The target is the divalent-cation tolerance protein CutA from a Saprospiraceae bacterium, and the binder is a nanobody, its residues numbered sequentially along the chain shown.

Target sequence: MKNKIVLFYVPFPSEKSASKISNYLLINELAVCIQAFKVISNYIWNEKITKGNECIAIIKTNKQNEKSAFQYIASNHPYEVPCIIKLKGRVNKKYASWMNELIT

Starting nanobody sequence: QVQLQESGGGLVQAGGSLRLSCAASGYTVSTYPNGWYRQAPGKEREFVAAISRGGYTLYADSVKGRFTISRDNAKNTVYLQMNSLKPEDTAVYYCAAGFVSLDDARYWGQGTQVTVSS

Co-folded model of the target and the binder:
């Protein structure tokens, strides 16, 4: 499949922490684009239902770089137990070509 | 042995310009990301600018539009063009290569002093 993309869906405690990881991935050419947005999260923590503000990063990369991107996110994430969801998808041909040319 | 040697620092009036150079040896500048950091007295070292191996640039908000990072692969040298300098830009400027994180790198130069007088 020539038009593949890998996405990581990664919650962060703040925009600042998401941006720090994102900028590393971009400058090291491990990802081509990161989109981030603020969310309200409800989750179980210490036997309580907890509400908090988080920032979700959608990190776009290719198969060649997905392992290195994952390793960096996992090793440098501010949470003790980070959530890093990998999604495999298809993307339009022009975007795939652009992405793969920029990050090899 | 990777070595980074900065030059081009000095004293300059506010509003002036300086160009810093970072001569690299022991690696080819186009094979790793390179960057500039600075440290003012009594402050933590802070990120200034980076250039990816593919030539994509990133700037700290405080310098965006005033500073330009570039490289010359034939000379194995990374540059920082600093325009519209402010007294707040006064710091020791360090060249770096091989980012461990955006706050730290594997290889560092010795630093060059930039002093911007009002």
């Amino acid at each position: 499949m020539k038009n593949k993309i890998v996405l990581f869906y990664v919650p962060f405690p703040s925009e600042k922490s998401a941006s720090k990881i994102s900028n590393y991935l971009l400058i090291n050419e491990l990802a081509v684009c990161i989109q981030a947005f603020k969310v309200i999260s409800n989750y179980i923590w210490n036997e309580k239902i907890t509400k908090g503000n988080e920032c979700i990063a959608i990190i776009k990369t290719n198969k060649q770089n997905e392992k290195s991107a994952f390793q960096y996110i996992a090793s440098n994430h501010p949470y003790e137990v980070p959530c890093i969801i990998k999604l495999k998808g298809r993307v339009n041909k022009k975007y795939a070509s652009w992405m793969n040319e920029l990050i090899t | 042995q990777v070595q980074l040697q900065e030059s081009g620092g000095g004293l300059v009036q506010a509003g002036g310009s300086l160009r810093l150079s970072c001569a690299a040896s022991g690696y080819t500048v186009s094979t790793y990301p390179n960057g500039w950091y600075r440290q003012a007295p009594g402050k933590e070292r802070e990120f200034v600018a980076a250039i990816s191996r593919g030539g994509y640039t990133l700037y700290a908000d405080s310098v965006k539009g005033r500073f330009t990072i570039s490289r010359d692969n034939a000379k194995n040298t990374v540059y920082l063009q600093m325009n519209s300098l402010k007294p707040e830009d006064t710091a020791v400027y360090y060249c770096a290569a091989g980012f461990v994180s955006l706050d730290d790198a594997r290889y560092w130069g010795q630093g060059t002093q930039v002093t911007v007088s009002s």

Every structure and every change in binding described here is a computed prediction; none has been measured.

The first mutant carries lysine in place of Gly54, in the second binding loop (CDR2). What this change does to predicted binding is strengthen it, by a plain margin, and the mutant becomes the current lead. In the starting design, Gly54 has no side chain to offer and meets the target only through a backbone hydrogen bond to the target's Glu29. Lys54 keeps that bond, lies against Glu29, and sends its side chain to hydrogen-bond with the backbone of the target's Glu101 and Thr104. A likely reason is that a long, positively charged side chain suits a spot beside an acidic residue and exposed backbone. Elsewhere, the binder's Tyr56 gains a side-chain hydrogen bond to the backbone of the target's Leu102.

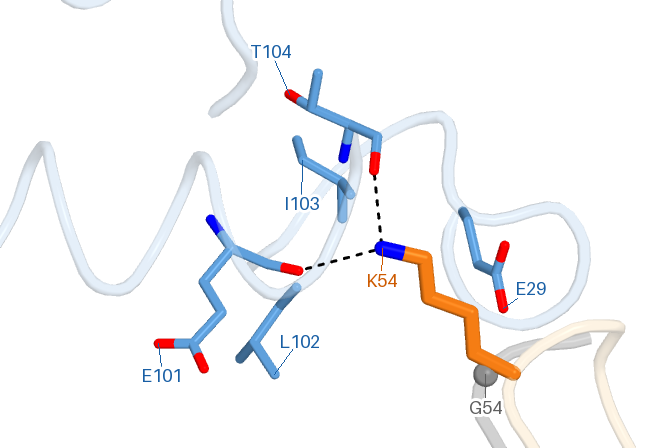
Lysine in place of Gly54, with the old residue in gray, the new side chain in orange and the target's Glu29, Glu101, Leu102, Ile103 and Thr104 in blue. Each close-up shows one of several predicted models, with close polar atoms joined by dashes; a bond that most other predictions lack is treated as absent in the text.

The next mutant makes two changes in the same loop: asparagine in place of Lys54 and isoleucine in place of Tyr56. Due to this pair, the predicted interaction is badly undermined, and the current lead stands. Asn54 still bonds to Glu29, through both backbone and side chain, and its side chain reaches the backbone of the target's Leu102, but the bonds to Glu101 and Thr104 are gone. At position 56, tyrosine had packed against Glu29 and Leu102 and bonded to the backbone of Leu102; isoleucine keeps only slight contact with Ile27 and Leu102. The loss of tyrosine's polar group may matter most, since position 54 stays well connected, but the two changes are not separated here.

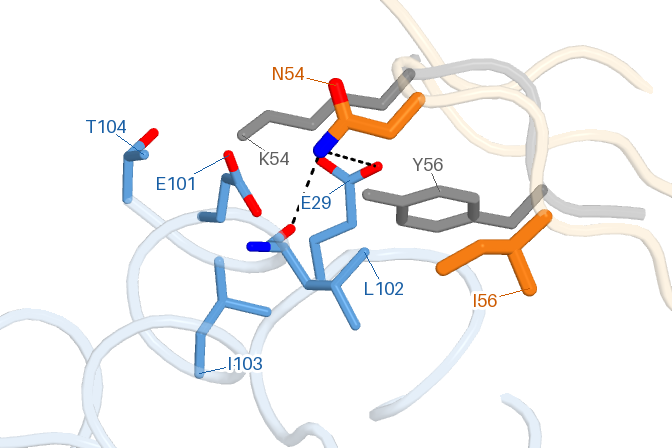
Asparagine in place of Lys54 and isoleucine in place of Tyr56, beside the target's Glu29, Glu101, Leu102, Ile103 and Thr104.

Another double mutant has threonine in place of Tyr56 and isoleucine in place of Ser101, the latter in the third loop (CDR3). The pair renders the binder far less potent at binding the target, according to the prediction, and the current lead is kept. Before the changes, Tyr56 holds Glu29 and Leu102 as described, while Ser101 makes only marginal contact with the target's Tyr24 and Tyr72. Afterwards the model cannot place the binder reliably, so no new contacts can be read. Threonine has a hydroxyl but no ring, which may leave it too small to replace tyrosine; the share owed to isoleucine at 101 remains unknown.

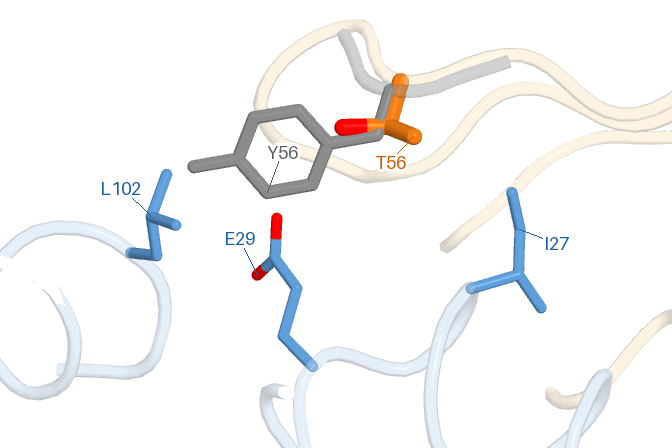
Threonine in place of Tyr56, with the target's Ile27, Glu29 and Leu102.

The next mutant pairs tryptophan in place of Tyr56 with leucine in place of Asp103, in CDR3. With these changes, the binder is predicted to grip the target much worse, and it does not displace the current lead. In the lead, Asp103 lies against the target's Lys20 and forms a salt bridge with it. Leucine carries no charge and cannot form that bridge, while tryptophan keeps an aromatic ring but is bulkier than tyrosine and lacks its hydroxyl. Either difference could be costly. The predicted complex is too uncertain to show what replaces the old contacts, or which change does more harm.

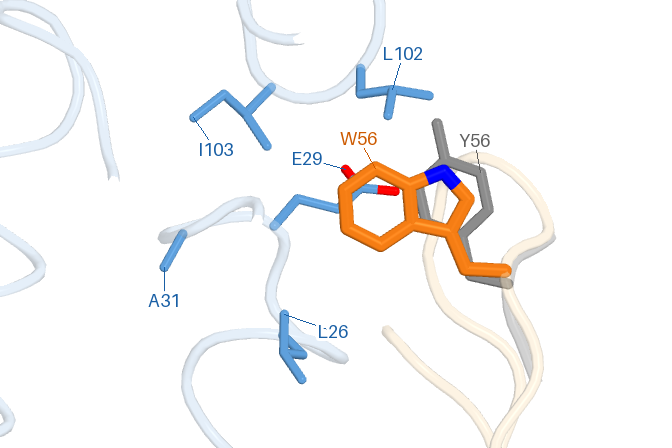
Tryptophan in place of Tyr56, with the target's Leu26, Glu29, Ala31, Leu102 and Ile103.

A single change follows at the same CDR2 position: arginine in place of Tyr56. What it does to predicted binding is weaken it, and by a large amount, so Tyr56 remains in the current lead. Arginine is long and positively charged, which might seem welcome near the acidic Glu29, yet the model finds no dependable arrangement for the complex. The charge evidently does not make up for what tyrosine supplies, perhaps because arginine lacks an aromatic ring to lie against Glu29 and Leu102.

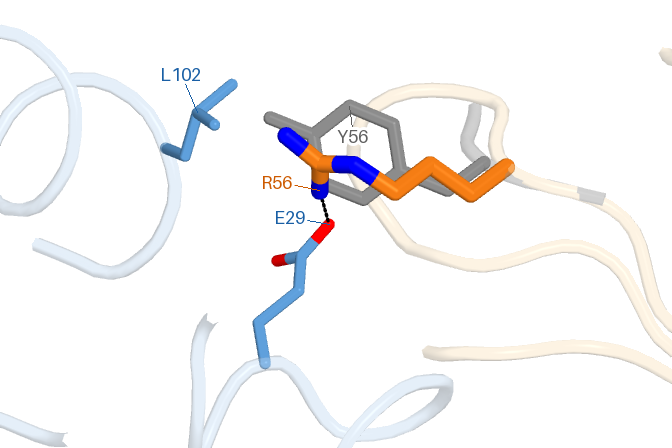
Arginine in place of Tyr56, with the target's Glu29 and Leu102.

The next mutant returns to CDR3, with tyrosine in place of Ser101. Due to this change, the predicted interaction is severely undermined, and the current lead is unchanged. Taken alone, the new residue looks productive: where Ser101 only grazes Tyr24 and Tyr72, Tyr101 packs against the target's Lys20, Asn23 and Tyr24 and hydrogen-bonds to Asn23. Its neighbours pay for this. The binder's Phe99 no longer packs on Ile27, and Asp103 loses its salt bridge with Lys20. The likely reason is size: a large ring in place of a small serine seems to disturb contacts that were already working.

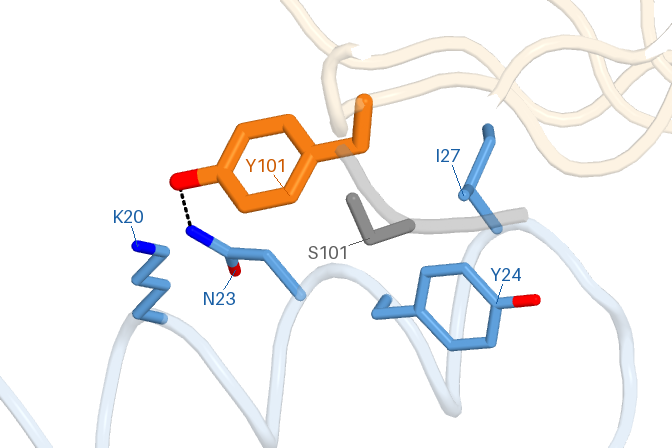
Tyrosine in place of Ser101, with the old binder laid onto the new pose and the target's Lys20, Asn23, Tyr24 and Ile27 shown.

Two changes come together in the next mutant: lysine in place of Arg53, in CDR2, and aspartate in place of Gly98, in CDR3. The pair renders the binder more potent at binding the target, the prediction says, by a plain margin, and both changes are carried forward in a new current lead. The contacts do not readily explain the gain. Arg53 had formed a salt bridge with Glu29; Lys53, though also positively charged, is seen instead making a backbone hydrogen bond to that residue. Position 98 has no steady contact with the target before or after. The benefit therefore belongs to the pair, with neither change singled out.

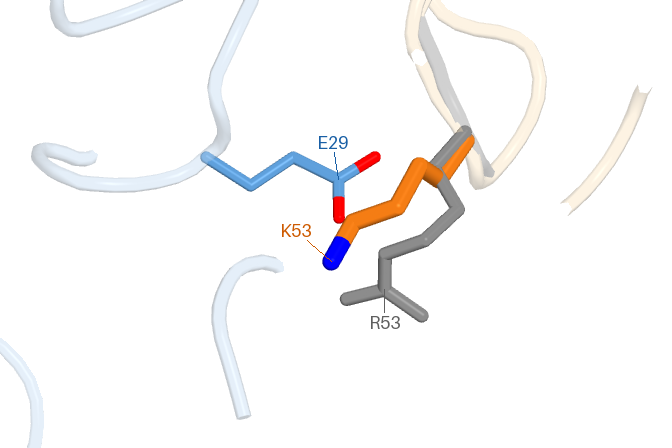
Lysine in place of Arg53, beside the target's Glu29.

The next mutant has tyrosine in place of Asp103. With it, the binder is predicted to grip the target far worse, and the current lead holds its place. Tyr103 still packs against the target's Lys20, so contact as such is not lost. What disappears is the salt bridge, because tyrosine has no negative charge to set against the lysine. That missing charge is the probable reason for the decline, and it would also fit the poor showing of the earlier mutant with leucine here, although that one was altered at Tyr56 too.

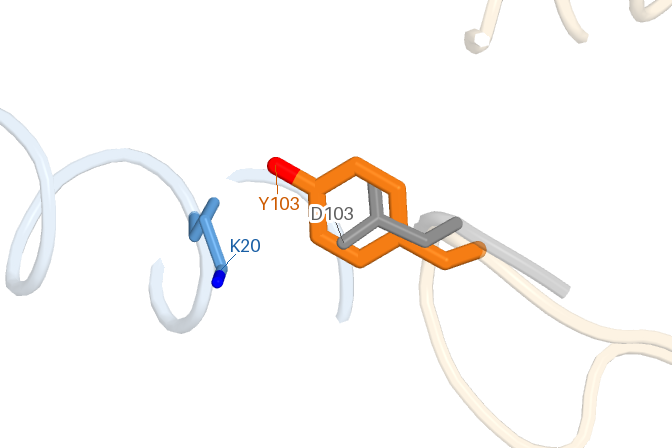
Tyrosine in place of Asp103, beside the target's Lys20.

Position 56 is tested again, now with lysine in place of Tyr56. What this does to predicted binding is weaken it greatly, and the current lead keeps its tyrosine. Like arginine before it, lysine brings a positive charge close to Glu29 but no ring, and once more the model gives no trustworthy placement. The packing on Glu29 and Leu102 and the bond to the backbone of Leu102 cannot be assumed to survive. A positive charge seems a poor exchange for an aromatic side chain here, even though lysine does well two positions earlier.

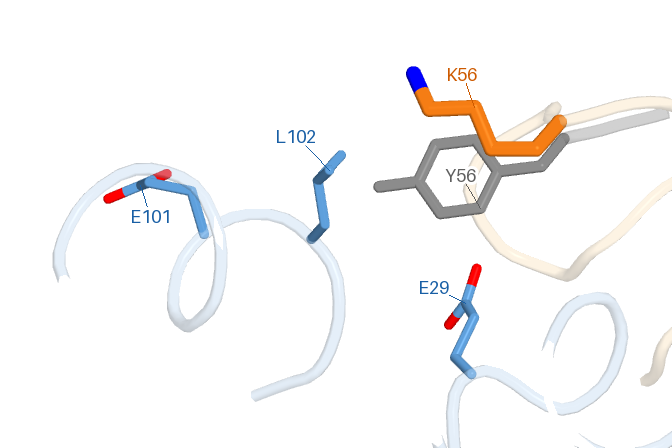
Lysine in place of Tyr56, with the target's Glu29, Glu101 and Leu102.

The following mutant carries asparagine in place of Tyr56. Due to this change, the predicted interaction is heavily undermined, and the current lead stays as it was. This time the contacts can be read. Asparagine has only faint contact with Ile27 and Glu29, and the hold on Leu102 is gone. The neighbouring Lys53 also loses its backbone hydrogen bond to Glu29. Asparagine is polar but short and without a ring, so it probably cannot cover the surface that tyrosine covers.

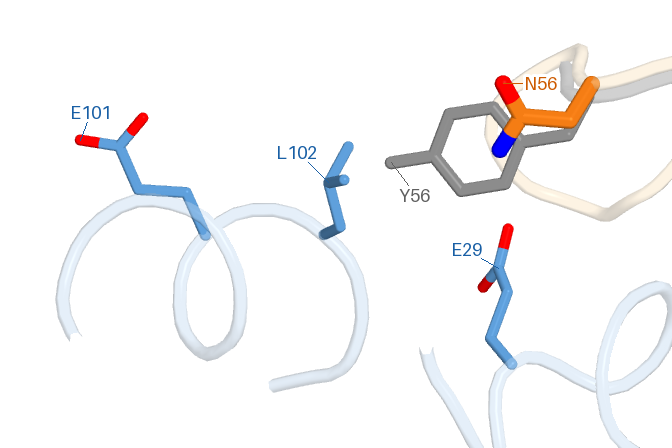
Asparagine in place of Tyr56, with the target's Glu29, Glu101 and Leu102.

In CDR3, the next mutant has threonine in place of Val100. The change renders the binder neither more nor less potent at binding the target, as far as the prediction can tell, and the current lead is retained. Valine touches the target's Tyr24, Tyr72 and Asn76 only lightly, and threonine does the same. The two side chains are close in size, and the added hydroxyl finds no partner on the target, which probably explains why so little happens.

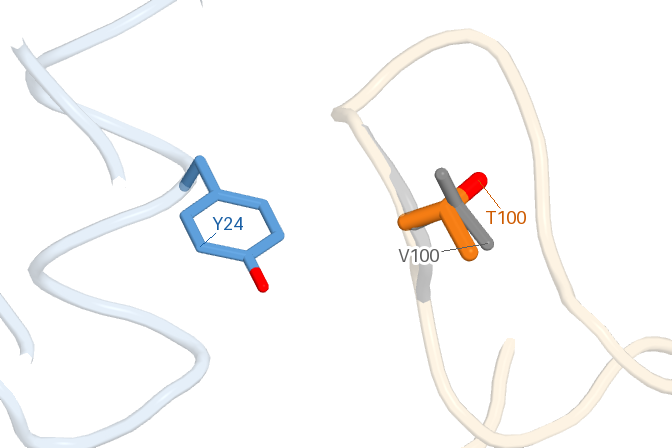
Threonine in place of Val100, beside the target's Tyr24.

Another mutant combines phenylalanine in place of Ala50, in CDR2, with asparagine in place of Phe99, in CDR3. With both, the binder is predicted to grip the target far worse, and neither enters the current lead. Phe50 still packs on Ile27, as Ala50 did. Asn99 keeps the backbone hydrogen bond to Tyr24 and some packing there, but loses Ile27. The binder's Leu102 picks up contact with Asn23, which evidently does not compensate. Replacing a greasy ring with a small polar side chain is a plausible cause, though the larger residue at 50 may also contribute.

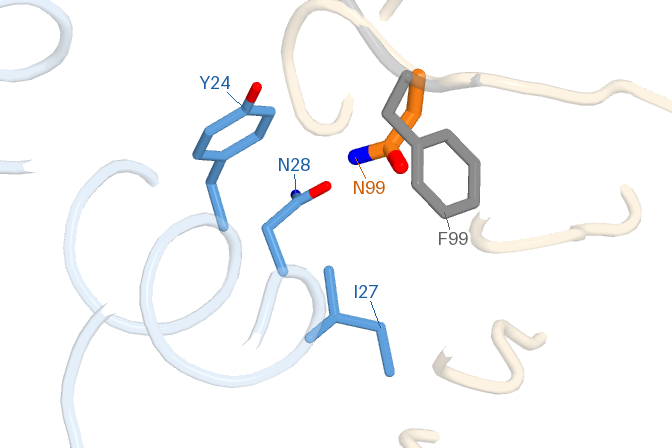
Asparagine in place of Phe99, with the target's Tyr24, Ile27 and Asn28.

The next mutant places methionine where the binder has Leu102, in CDR3. What methionine in place of Leu102 does to predicted binding is strengthen it, by a plain margin, and it becomes part of a new current lead. Leucine packs on the target's Lys20 alone; methionine covers Lys20, Asn23 and Tyr24. Its longer, more flexible nonpolar chain probably allows this wider contact. The binder's Pro33, in the first loop (CDR1), also comes to pack on Ile27.

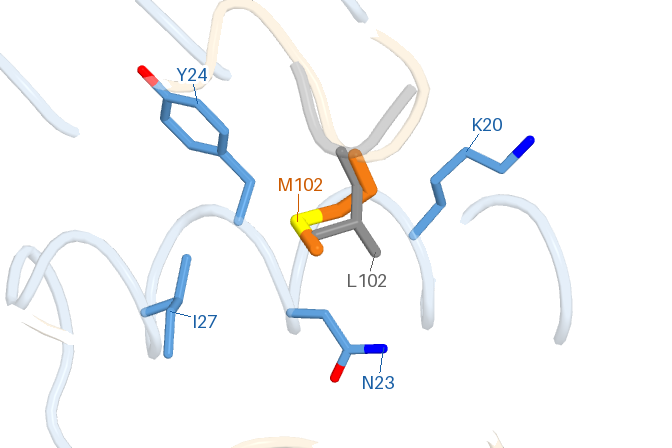
Methionine in place of the binder's Leu102, with the target's Lys20, Asn23, Tyr24 and Ile27.

Back in CDR2, the next mutant has leucine in place of Ser52. Due to this change, the predicted interaction is profoundly undermined, and the current lead is left alone. Ser52 is small, packs against Ile27 and Glu29, and hydrogen-bonds to Glu29. Leucine might be expected to suit Ile27, but it is larger and cannot form a side-chain hydrogen bond to the glutamate. That is the likeliest difficulty, though the model offers no firm complex in which to check it.

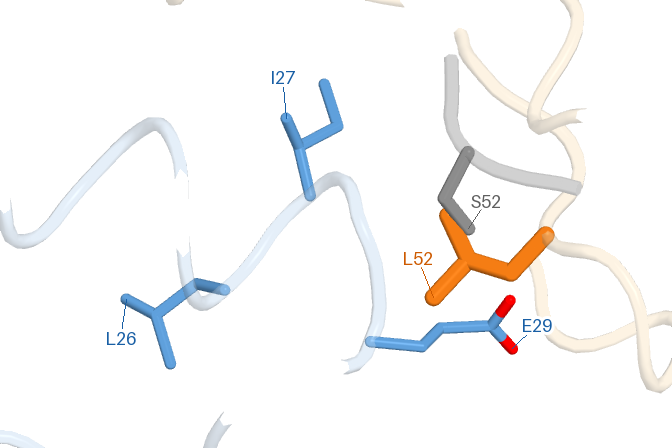
Leucine in place of Ser52, with the target's Leu26, Ile27 and Glu29.

Next door, the following mutant carries valine in place of Ile51. The change renders the binder neither more nor less potent at binding the target in the prediction, so the current lead is not replaced. Both side chains are nonpolar, differ by a single carbon, and make the same glancing contact with Ile27. So small a difference, at a residue that contributes little directly, would be expected to pass unnoticed.

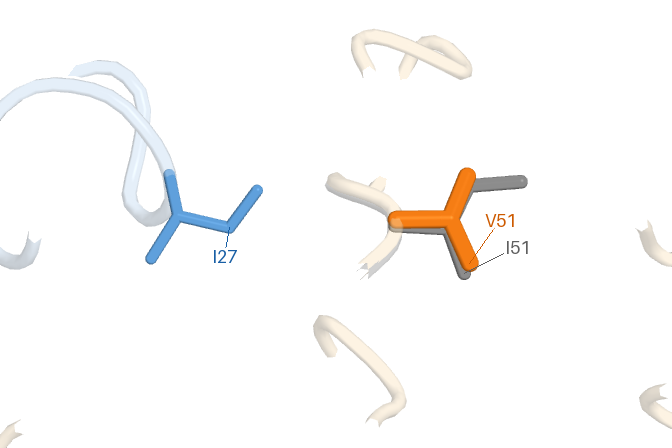
Valine in place of Ile51, beside the target's Ile27.

The next mutant introduces two large rings: tryptophan in place of Pro33, in CDR1, and tryptophan in place of Leu58, at the far end of CDR2. With them, the binder is predicted to grip the target much worse, and the current lead remains. Pro33 had packed on Ile27 and Asn28, and Leu58 on Asn23. Both are compact residues in close contact, and the added bulk may not fit. No credible pose emerges to confirm this, nor can the two changes be told apart.

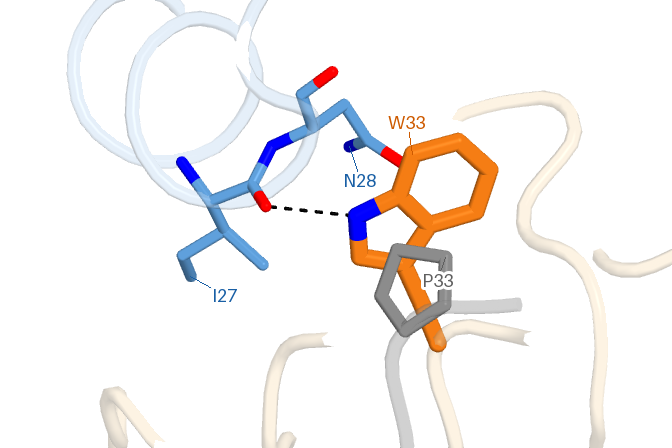
Tryptophan in place of Pro33, with the target's Ile27 and Asn28.

The next mutant has asparagine in place of Leu58. What this does to predicted binding is weaken it, plainly though less drastically than many of the changes above, and the current lead keeps its leucine. Leu58 packs on the target's Asn23, whereas Asn58 makes only light contact with Asn23 and Ile27. Asparagine is smaller in reach and polar, and it forms no hydrogen bond here to repay the lost nonpolar packing, which probably accounts for the decline.

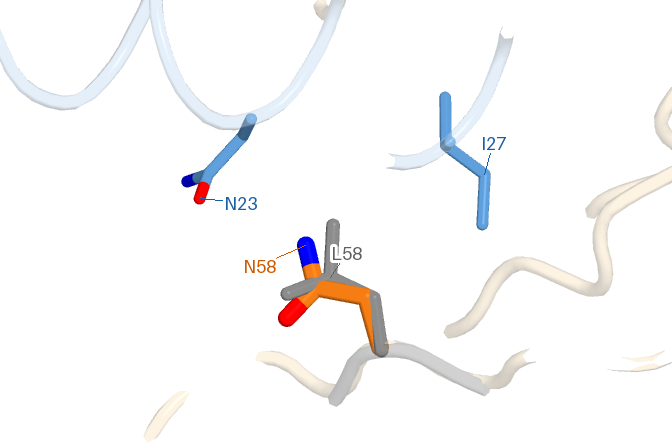
Asparagine in place of Leu58, with the target's Asn23 and Ile27.

The best design overall is therefore the lead that carries Lys53, Lys54, Asp98 and Met102, and it is predicted to bind far better than the starting nanobody.

Final nanobody sequence: QVQLQESGGGLVQAGGSLRLSCAASGYTVSTYPNGWYRQAPGKEREFVAAISKKGYTLYADSVKGRFTISRDNAKNTVYLQMNSLKPEDTAVYYCAADFVSMDDARYWGQGTQVTVSS

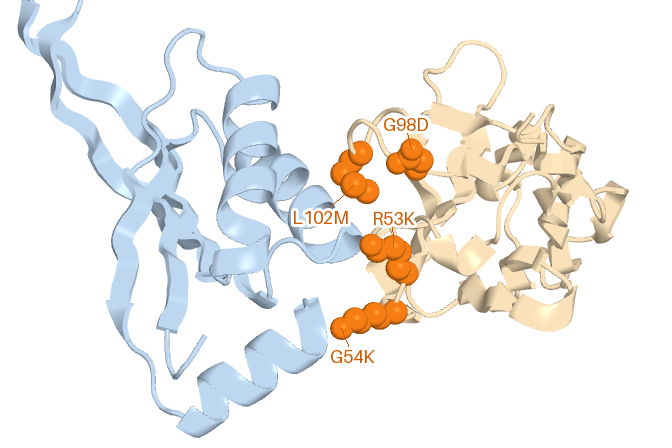
The whole final complex, with the target in pale blue, the binder in pale orange and the side chains that differ from the start as orange spheres.

Taken together, the predictions favor a binder that meets this face of CutA with a few well-matched side chains. Around the target's Glu29 and the chain end from Glu101 to Thr104, they favor lysine at 54, whose side chain reaches several backbone positions, and a small hydroxyl residue at 52. Tyrosine at 56 appears hardest to replace: isoleucine, threonine, tryptophan, arginine, lysine and asparagine all fare far worse, the first three alongside other changes. None of them combines tyrosine's ring with its hydroxyl. Lysine at 53 is favored only together with aspartate at 98, and the reason stays open.

Against the target's Lys20, the predictions favor a negative charge at 103. Along the helix from Lys20 to Asn28, they favor nonpolar side chains: a flexible methionine at 102, leucine at 58 and, with less certainty, phenylalanine at 99 and compact residues at 33 and 50, which were altered only in pairs. Position 101 is best left small, since tyrosine there gains contacts of its own while its neighbours lose theirs. Positions 51 and 100 tolerate close substitutes and offer little to gain from them. What to avoid, then, is bulk where the fit is already close, the loss of the charge facing Lys20, and any trade of Tyr56 for charge or size alone.